Interviewer: The target is the competence protein ComFB from Gammaproteobacteria: MNFENIHNYYEKLVFERLQDEVAEKQGITDEDLLEDVACVALNRLPTRYVRYDVDTAFFMSDEERQHMEIQVAAAVDAALEYVQQNGLLHEAG

The starting binder is a nanobody, numbered sequentially along its chain: EVKLVESGGGLVQPGGSLRLSCAASGSISSYELIGWYRQTPGKQRDLVADILSDGLTGYGDSVKGRFTISRDNTKNTVYLQMNSLKPEDTAVYYCYGYRGINRSYWGQGTQVTVSS

Backbone model:
């Protein structure tokens, strides 16, 4: 049984936001920090499972897609602020 | 200066209702997203509900059908109507506003306690 084509669509959007906004535009490339930010953001977002090898995402309306993108932007930006202020999720203490 | 101030929390019996309010300084239509998150001790904040500037709403899986987010632009206020409350809804509820990069704002939180 192979689940490689089943994904939470929010993971894709978070990764894209981290690459396009955090890494490229802000220059924040520390992989441990980016992974912590991703975890915090994803735990604050709902789930939306899709299959990439089928056009199931084709039924996603422009409004739903826009809503998800704004949710992801907000979650990633807040997670970045959180991790930068409180240190990595694995901190001494 | 941006301020978000929550109110309406309190103690309620299971099956009861509460309405939370989040008052925003300035126009709430300037926020791309305003929402509610909740937190129990030792856990991260979880999405409860959010509303976009154009009125689209979203809900966390555990509250769909029981909670309703709305806004009143004339009062610069976002509301969370919580019905059919359960003990697992007990948490501190935070208002959150997003205006873009580095412009994320949290309120102080309001305690909701659902006690049998």
């Amino acid at each position: 049984m192979n689940f490689e084509n089943i994904h939470n669509y929010y993971e894709k959007l978070v990764f894209e936001r981290l690459q396009d906004e955090v890494a490229e535009k802000q220059g924040i490339t520390d992989e441990d920090l980016l992974e912590d930010v991703a975890c915090v953001a994803l735990n604050r977002l709902p789930t939306r499972y899709v299959r990439y090898d089928v056009d199931t995402a084709f039924f996603m309306s422009d409004e739903e897609r826009q809503h998800m993108e704004i949710q992801v932007a907000a979650a990633v930006d807040a997670a970045l602020e959180y991790v930068q202020q409180n240190g990595l999720l694995h901190e001494a203490g | 200066e941006v301020k978000l101030v929550e109110s309406g929390g309190g103690l309620v019996q299971p099956g009861g209702s509460l309405r939370l309010s989040c008052a925003a300084s300035g126009s709430i239509s300037s926020y791309e997203l305003i929402g509610w998150y909740r937190q129990t001790p030792g856990k991260q904040r979880d999405l409860v509900a959010d509303i976009l500037s154009d009125g689209l709403t979203g809900y966390g899986d555990s509250v769909k059908g029981r909670f309703t987010i709305s806004r009143d632009n004339t009062k610069n206020t976002v509301y969370l109507q919580m019905n059919s409350l359960k003990p697992e809804d007990t948490a501190v509820y935070y208002c959150y506003g997003y205006r873009g990069i580095n412009r994320s704002y949290w309120g102080q939180g309001t305690q909701v306690t659902v006690s049998s």

Where do they meet?

Designer: On a mostly helical surface. The binder's CDR1 and CDR2 loops cover the target's stretch from Glu63 to Gln71. CDR3 lies over the target's Ala73, Ala74, Asp77 and Ala78 and reaches Arg17 and Glu21, while the framework meets Val40 and Pro46. All structures and outcomes here are computed, not measured. Each variant is compared with the template, the best design so far.

Interviewer: What happens with the binder's isoleucine 101 to glycine and serine 104 to glutamate, in CDR3?

Designer: Computed binding goes down. In the template, Ile101 rests against the target's Glu21, and Ser104 grazes its Asp77, Ala78 and Glu81. The variant has no reliable placement. A glutamate near those acids could be repelled, but the mutations are not separated here.

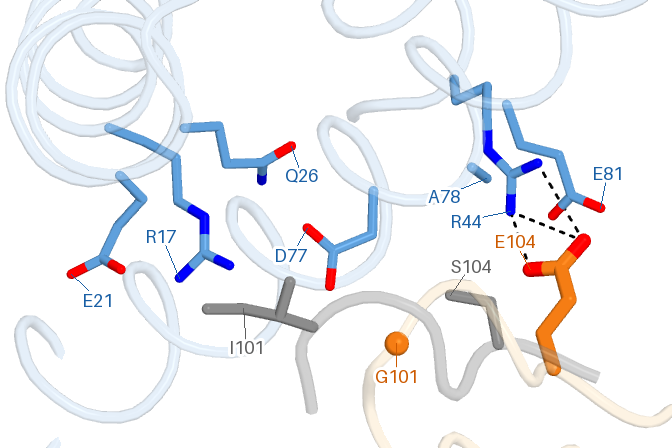
Isoleucine 101 to glycine and serine 104 to glutamate near the target's Glu21, Asp77 and Glu81, with old side chains gray, new ones orange and target residues blue. Only one of the repeated predictions is pictured each time, with dashes for its possible hydrogen bonds; the text follows the consensus of the predictions, so the two can differ.

Interviewer: And leucine 33 to glutamate in CDR1, with glycine 100 to asparagine in CDR3?

Designer: The pair is predicted to destabilize the complex severely, leaving its arrangement uncertain. Leu33 lies against the target's Ile70 and Gln71, while Gly100 only skims Asp77. Burying a charge beside an isoleucine is plausibly costly, though the asparagine may contribute.

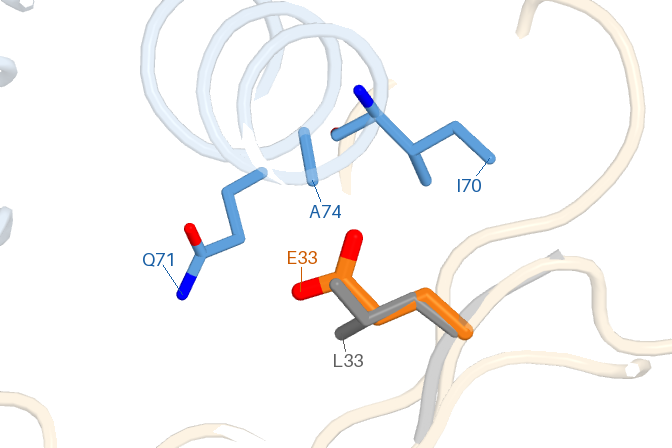
Leucine 33 to glutamate, overlaid on the template's pose, with the target's Ile70, Gln71 and Ala74.

Interviewer: What about tyrosine 98 to aspartate and serine 104 to arginine, both in CDR3?

Designer: Computed binding drops sharply. Tyr98 covers the target's Ala73, Ala74 and Asp77 and hydrogen bonds to Arg17 and Asp77. No dependable pose emerges for the variant. Aspartate removes the ring and puts acid near acid, which may explain the loss, but the arginine's share is unknown.

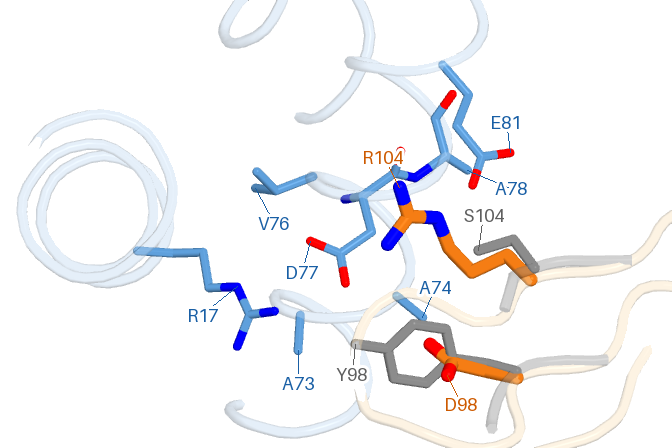
Tyrosine 98 to aspartate and serine 104 to arginine, overlaid on the template's pose, near the target's Arg17, Ala74, Asp77 and Glu81.

Interviewer: How does aspartate 50 to proline fare in CDR2?

Designer: It is predicted to impair binding greatly. Asp50 hydrogen bonds to the target's His67 and Gln71, and with proline the binder finds no convincing position. Proline's side chain cannot make those bonds, and it may also distort the strand.

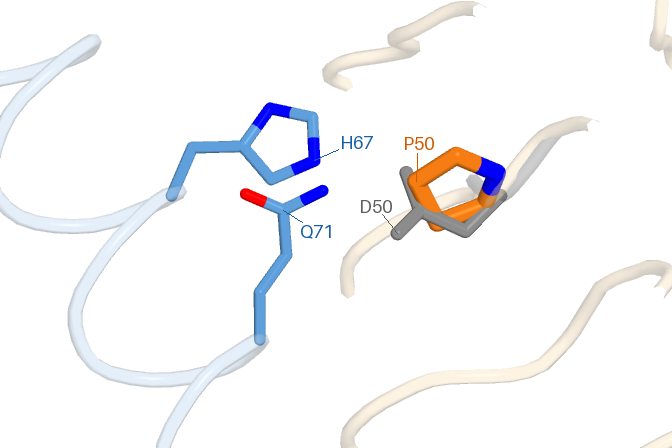
Aspartate 50 to proline, overlaid on the template's pose, with the target's His67 and Gln71.

Interviewer: And tyrosine 98 to leucine, alone?

Designer: Computed binding falls steeply, and the docking is uncertain. Leucine is hydrophobic but lacks both the flat ring that covers the target's alanines and the hydroxyl for polar partners. Hydrophobicity alone seems insufficient here.

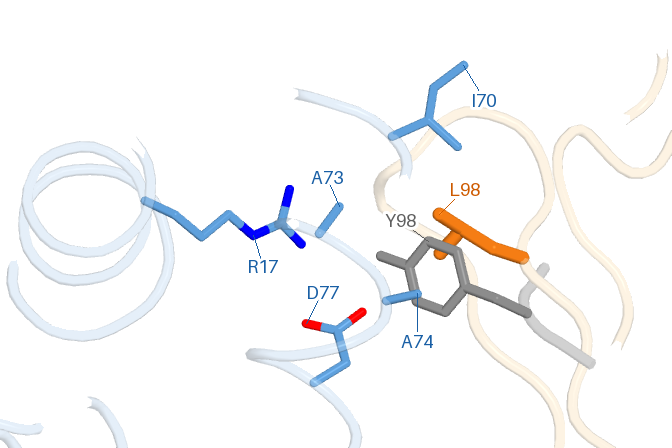
Tyrosine 98 to leucine with the target's Arg17, Ala73, Ala74 and Asp77.

Interviewer: What of serine 53 to aspartate in CDR2, with isoleucine 101 to glycine?

Designer: Computed binding is essentially unchanged, so the template stays. Neither residue at 53 has a lasting target contact. Gly101 gives up the target's Glu21 and just brushes Asp77. The isoleucine therefore looks dispensable, which casts suspicion on Glu104 in the earlier pair.

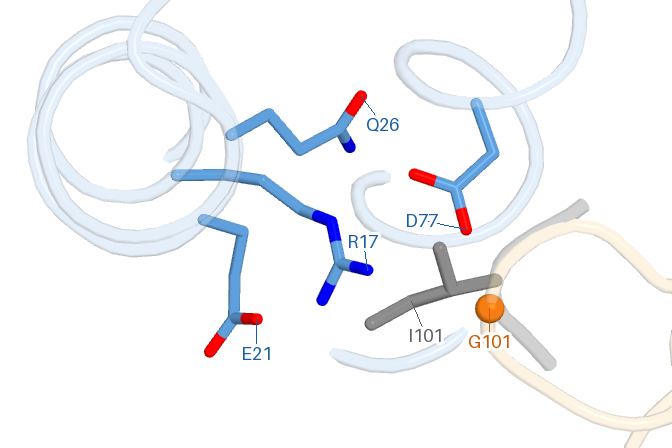
Isoleucine 101 to glycine with the target's Arg17, Glu21 and Asp77.

Interviewer: Take aspartate 50 to tyrosine with serine 104 to glutamate.

Designer: A large destabilization of the complex is predicted, with no trustworthy pose. A bulky ring may not fit where Asp50 bonds to the target's His67 and Gln71, and Glu104 again brings negative charge toward an acidic patch. Either or both could be responsible.

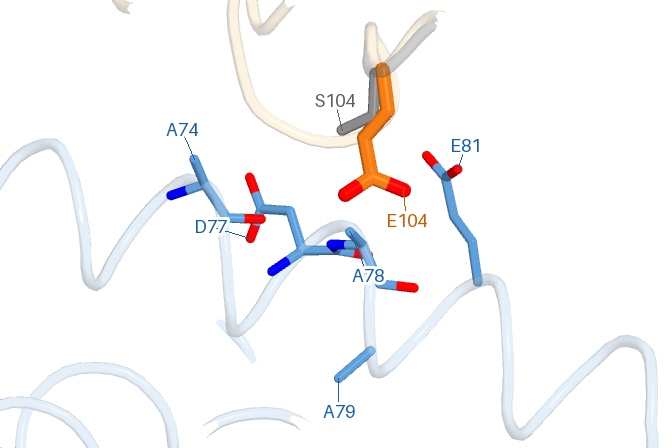
Serine 104 to glutamate, overlaid on the template's pose, with the target's Asp77, Ala78 and Glu81.

Interviewer: And leucine 52 to histidine, in CDR2?

Designer: Computed binding holds about level, and the mutation is not kept. Leu52 touches the target's His67 and Ile70, whereas histidine retains only Ile70. The binder's Ile101 also loses Glu21. Perhaps the ring covers Ile70 well enough to serve.

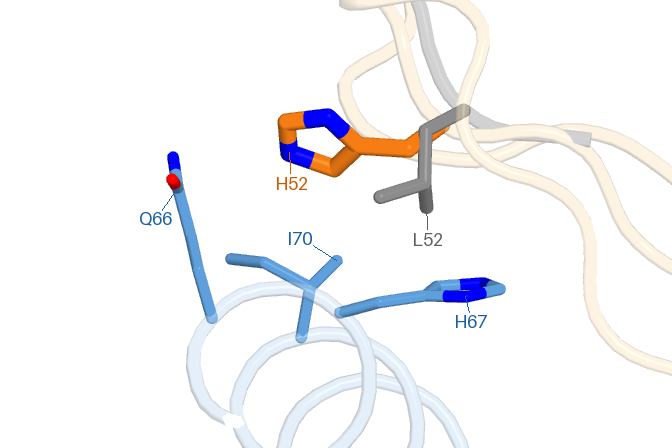
Leucine 52 to histidine with the target's Gln66, His67 and Ile70.

Interviewer: What about isoleucine 101 to glycine with asparagine 102 to glycine, in CDR3?

Designer: No real change in binding is predicted, and the template stands. The contact with the target's Glu21 goes, but Gly102 makes a backbone hydrogen bond to Asp77, which Asn102 only grazed. This part of the loop appears to need neither side chain.

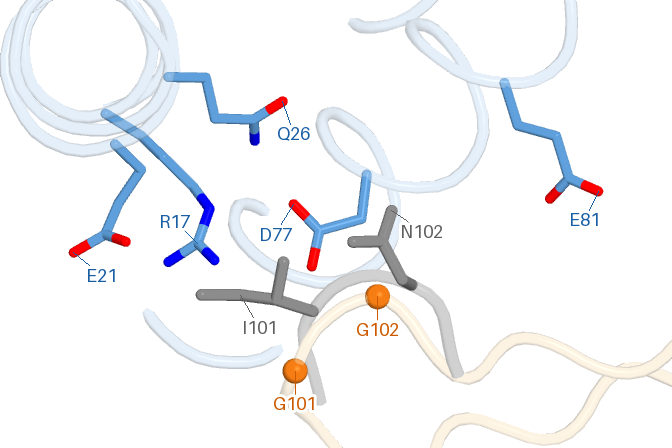
Isoleucine 101 to glycine and asparagine 102 to glycine with the target's Glu21, Asp77 and Glu81.

Interviewer: In the same loop, glycine 100 to arginine and isoleucine 101 to arginine?

Designer: Together they are predicted to impair binding. The original residues sit near the target's Asp77 and Glu21, so positive charges might seem suitable. Yet the variant has no settled pose, and nearby acids are apparently not enough to make these arginines useful.

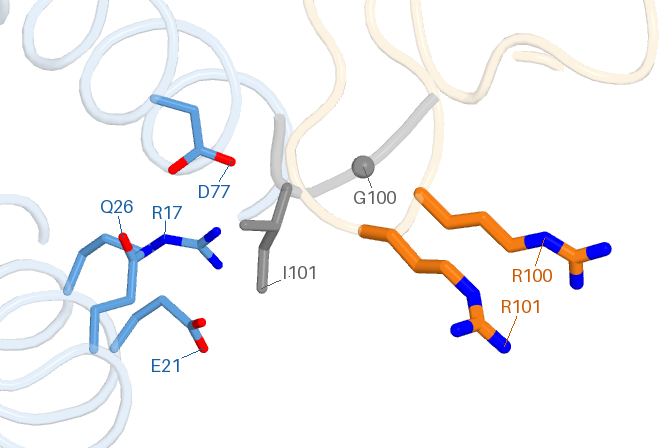
Glycine 100 to arginine and isoleucine 101 to arginine, overlaid on the template's pose, with the target's Arg17, Glu21 and Asp77.

Interviewer: And glycine 100 to arginine by itself?

Designer: Computed binding goes down here too, again without a clear placement. Gly100 hardly meets the target, so lost contacts explain little. The loop may need glycine's flexibility or small size, which would also fit the earlier variant carrying asparagine there.

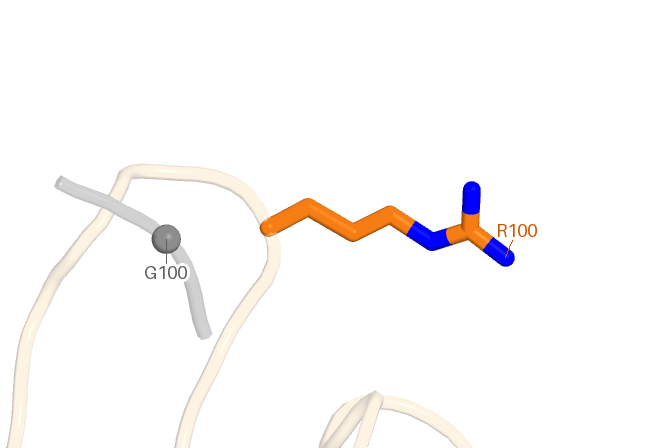
Glycine 100 to arginine, with no target residue close enough to be drawn.

Interviewer: How about glutamate 32 to tyrosine in CDR1, with leucine 52 to isoleucine?

Designer: This variant is predicted to stabilize the complex and becomes the template. Position 32 still only skims the target's Ile70, and Ile52 meets His67 and Ile70 as leucine did. Elsewhere, the binder's Asp61 gains a hydrogen bond to the target's Thr47. The local contacts do not explain the gain, and neither mutation can be credited alone.

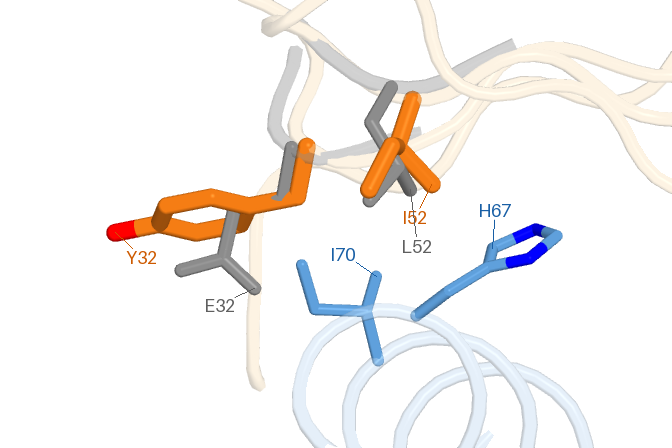
Glutamate 32 to tyrosine and leucine 52 to isoleucine with the target's His67 and Ile70.

Interviewer: What comes of threonine 57 to leucine and glycine 58 to histidine, in CDR2?

Designer: Computed binding declines. Both original residues merely brush the target's His67, as does Leu57. His58 lies against Pro46 and His67 and hydrogen bonds to Gln71. The binder's Gln44 gains the target's Asn43, and the backbone at 102 and 103 bonds to Glu81. However, the binder's Asp50 loses its snug fit against Gln71, and the Asp61 bond disappears. Histidine may be competing with Asp50, but the contacts give no firm answer.

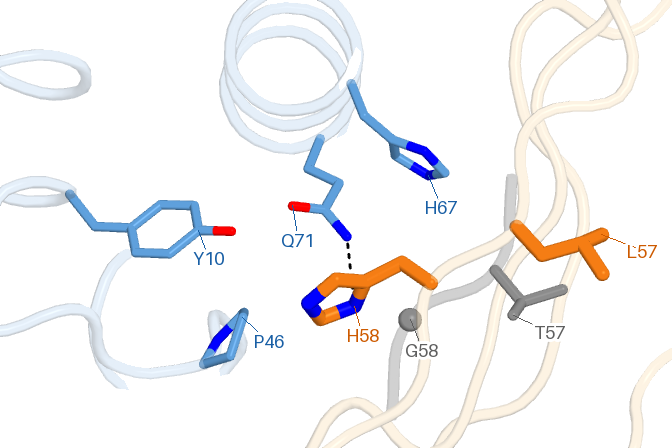
Threonine 57 to leucine and glycine 58 to histidine with the target's Pro46, His67 and Gln71.

Interviewer: And isoleucine 52 to glutamine with serine 104 to glutamate?

Designer: Binding is predicted to be badly impaired, with no credible pose. Glutamine puts a flexible polar group where Ile52 meets the target's His67 and Ile70. Histidine was tolerated there, though, and every variant with Glu104 has lost ground, so glutamine cannot take sole blame.

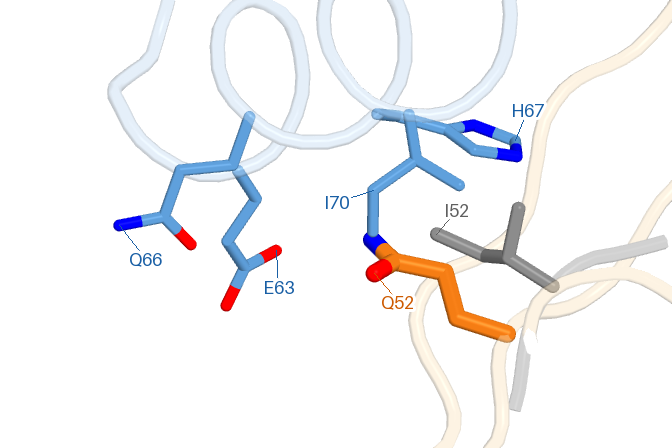
Isoleucine 52 to glutamine with the target's Glu63, His67 and Ile70.

Interviewer: What about tyrosine 96 to arginine and tyrosine 98 to phenylalanine, in CDR3?

Designer: They are predicted to destabilize the complex. Tyr96 covers the target's Ala74 and Ala78 and hydrogen bonds to the Ala74 backbone. Arg96 keeps Ala78 and forms a salt bridge with Glu81, but leaves Ala74. Phe98 shifts from Ala73 toward Ala78 and cannot hydrogen bond to Asp77. The binder's Tyr32 picks up Ile70, Ala73 and a bond to Asp77, while Asp50's fit against Gln71 and the Asp61 bond are lost. The new contacts seemingly cannot replace what the tyrosines provide.

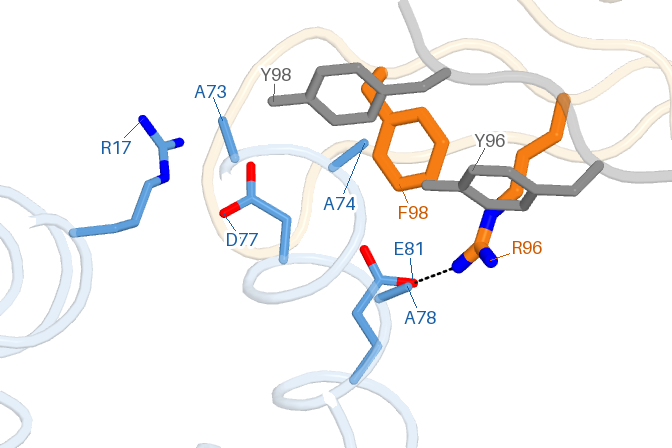
Tyrosine 96 to arginine and tyrosine 98 to phenylalanine with the target's Ala74, Asp77, Ala78 and Glu81.

Interviewer: And serine 104 to asparagine?

Designer: It is predicted to improve binding, and joins the template. Where serine only grazed the target, asparagine sits against Asp77 and Ala78. Its neutral amide probably fills the gap without the repulsion expected of glutamate or the bulk of arginine.

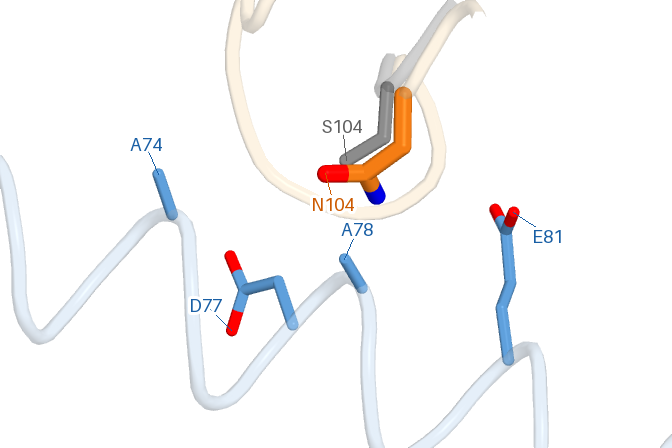
Serine 104 to asparagine with the target's Asp77, Ala78 and Glu81.

Interviewer: What about tyrosine 32 to glutamate with glycine 58 to phenylalanine?

Designer: Computed binding goes up, making this the template. Position 32 returns to its starting residue, still at the fringe of the target's Ile70, while Phe58 rests on Pro46. The binder's Leu47 gains a backbone-to-backbone hydrogen bond with the target's Arg44, and Asn104 and the Asn102 backbone bond to Asp77. Lost are the binder's bonds from Asp54 to Gln66 and Asp61 to Thr47, plus Asp50's fit against Gln71. The histidine variant had those last losses too, so they cannot decide the outcome alone. An aromatic ring suits proline, and this one does not engage Gln71, but its effect is not isolated.

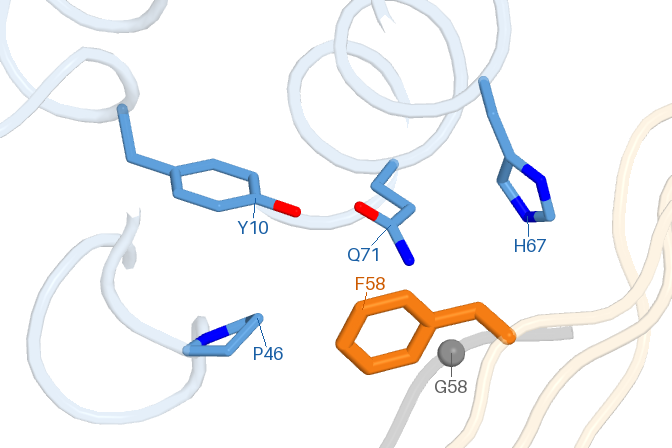
Glycine 58 to phenylalanine with the target's Tyr10, Pro46, His67 and Gln71.

Interviewer: How does threonine 57 to arginine do?

Designer: Computed binding stays about the same, so threonine remains. Both residues only skirt the target's His67, and the added charge finds no partner.

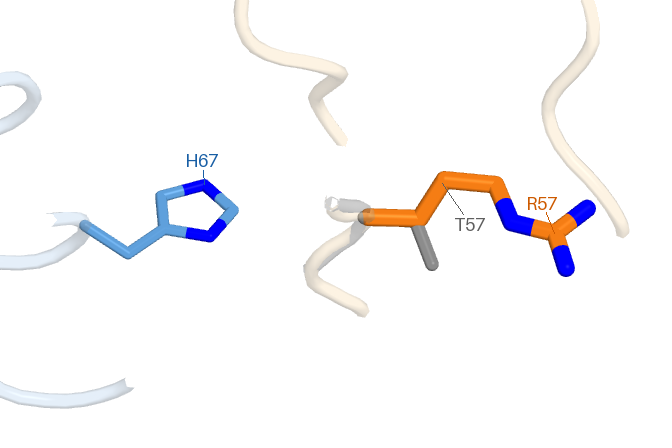
Threonine 57 to arginine with the target's His67.

Interviewer: And threonine 57 to glutamine?

Designer: It is predicted to leave binding much as it is, and is not adopted. Glutamine also just brushes the target's His67, suggesting that this side chain points mostly into solvent.

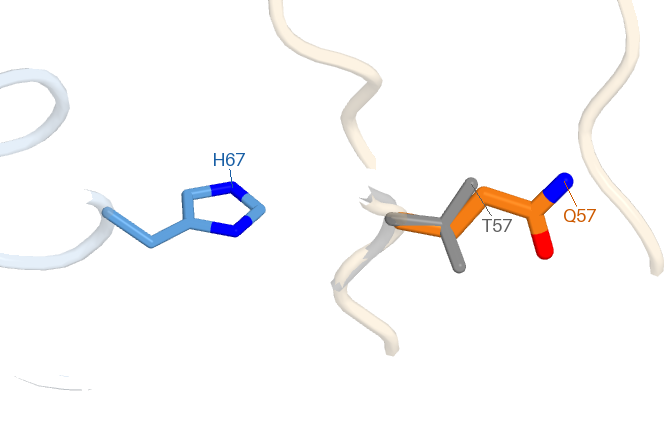
Threonine 57 to glutamine with the target's His67.

Interviewer: Which design is best overall?

Designer: The one carrying leucine 52 to isoleucine, glycine 58 to phenylalanine and serine 104 to asparagine. It is predicted to bind far better than the start, with a confidently modelled interface in which Asn104 hydrogen bonds to both Asp77 and Glu81 of the target. Its sequence is: EVKLVESGGGLVQPGGSLRLSCAASGSISSYELIGWYRQTPGKQRDLVADIISDGLTFYGDSVKGRFTISRDNTKNTVYLQMNSLKPEDTAVYYCYGYRGINRNYWGQGTQVTVSS

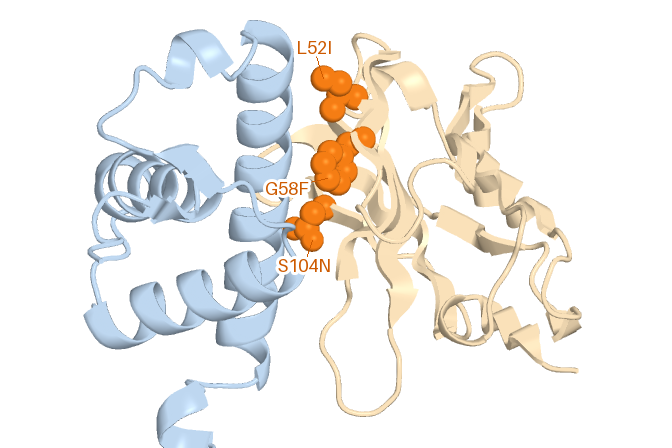
The whole final complex, with the target pale blue, the binder pale orange and side chains that differ from the start as orange spheres.

Interviewer: What does this target want from a binder?

Designer: The predictions favor hydrophobic residues at binder positions 33 and 52 around the target's Ile70, and Asp50 bonding to His67 and Gln71. They favor tyrosines at 96 and 98 over the target's alanine patch, and a small neutral amide at 104 beside Asp77 and Glu81. Phenylalanine at 58 against Pro46 belongs to the best combination, as does the backbone bond from the binder's Leu47 to Arg44.

Positions 53, 57, 101 and 102 appear more forgiving. The predictions argue against proline at 50, leucine at 98 and replacing Gly100. From paired mutations only, they also discourage charge at 33, 98 or 104 and a bulky ring at 50. Although the target offers several acids, none of the added arginines improves computed binding.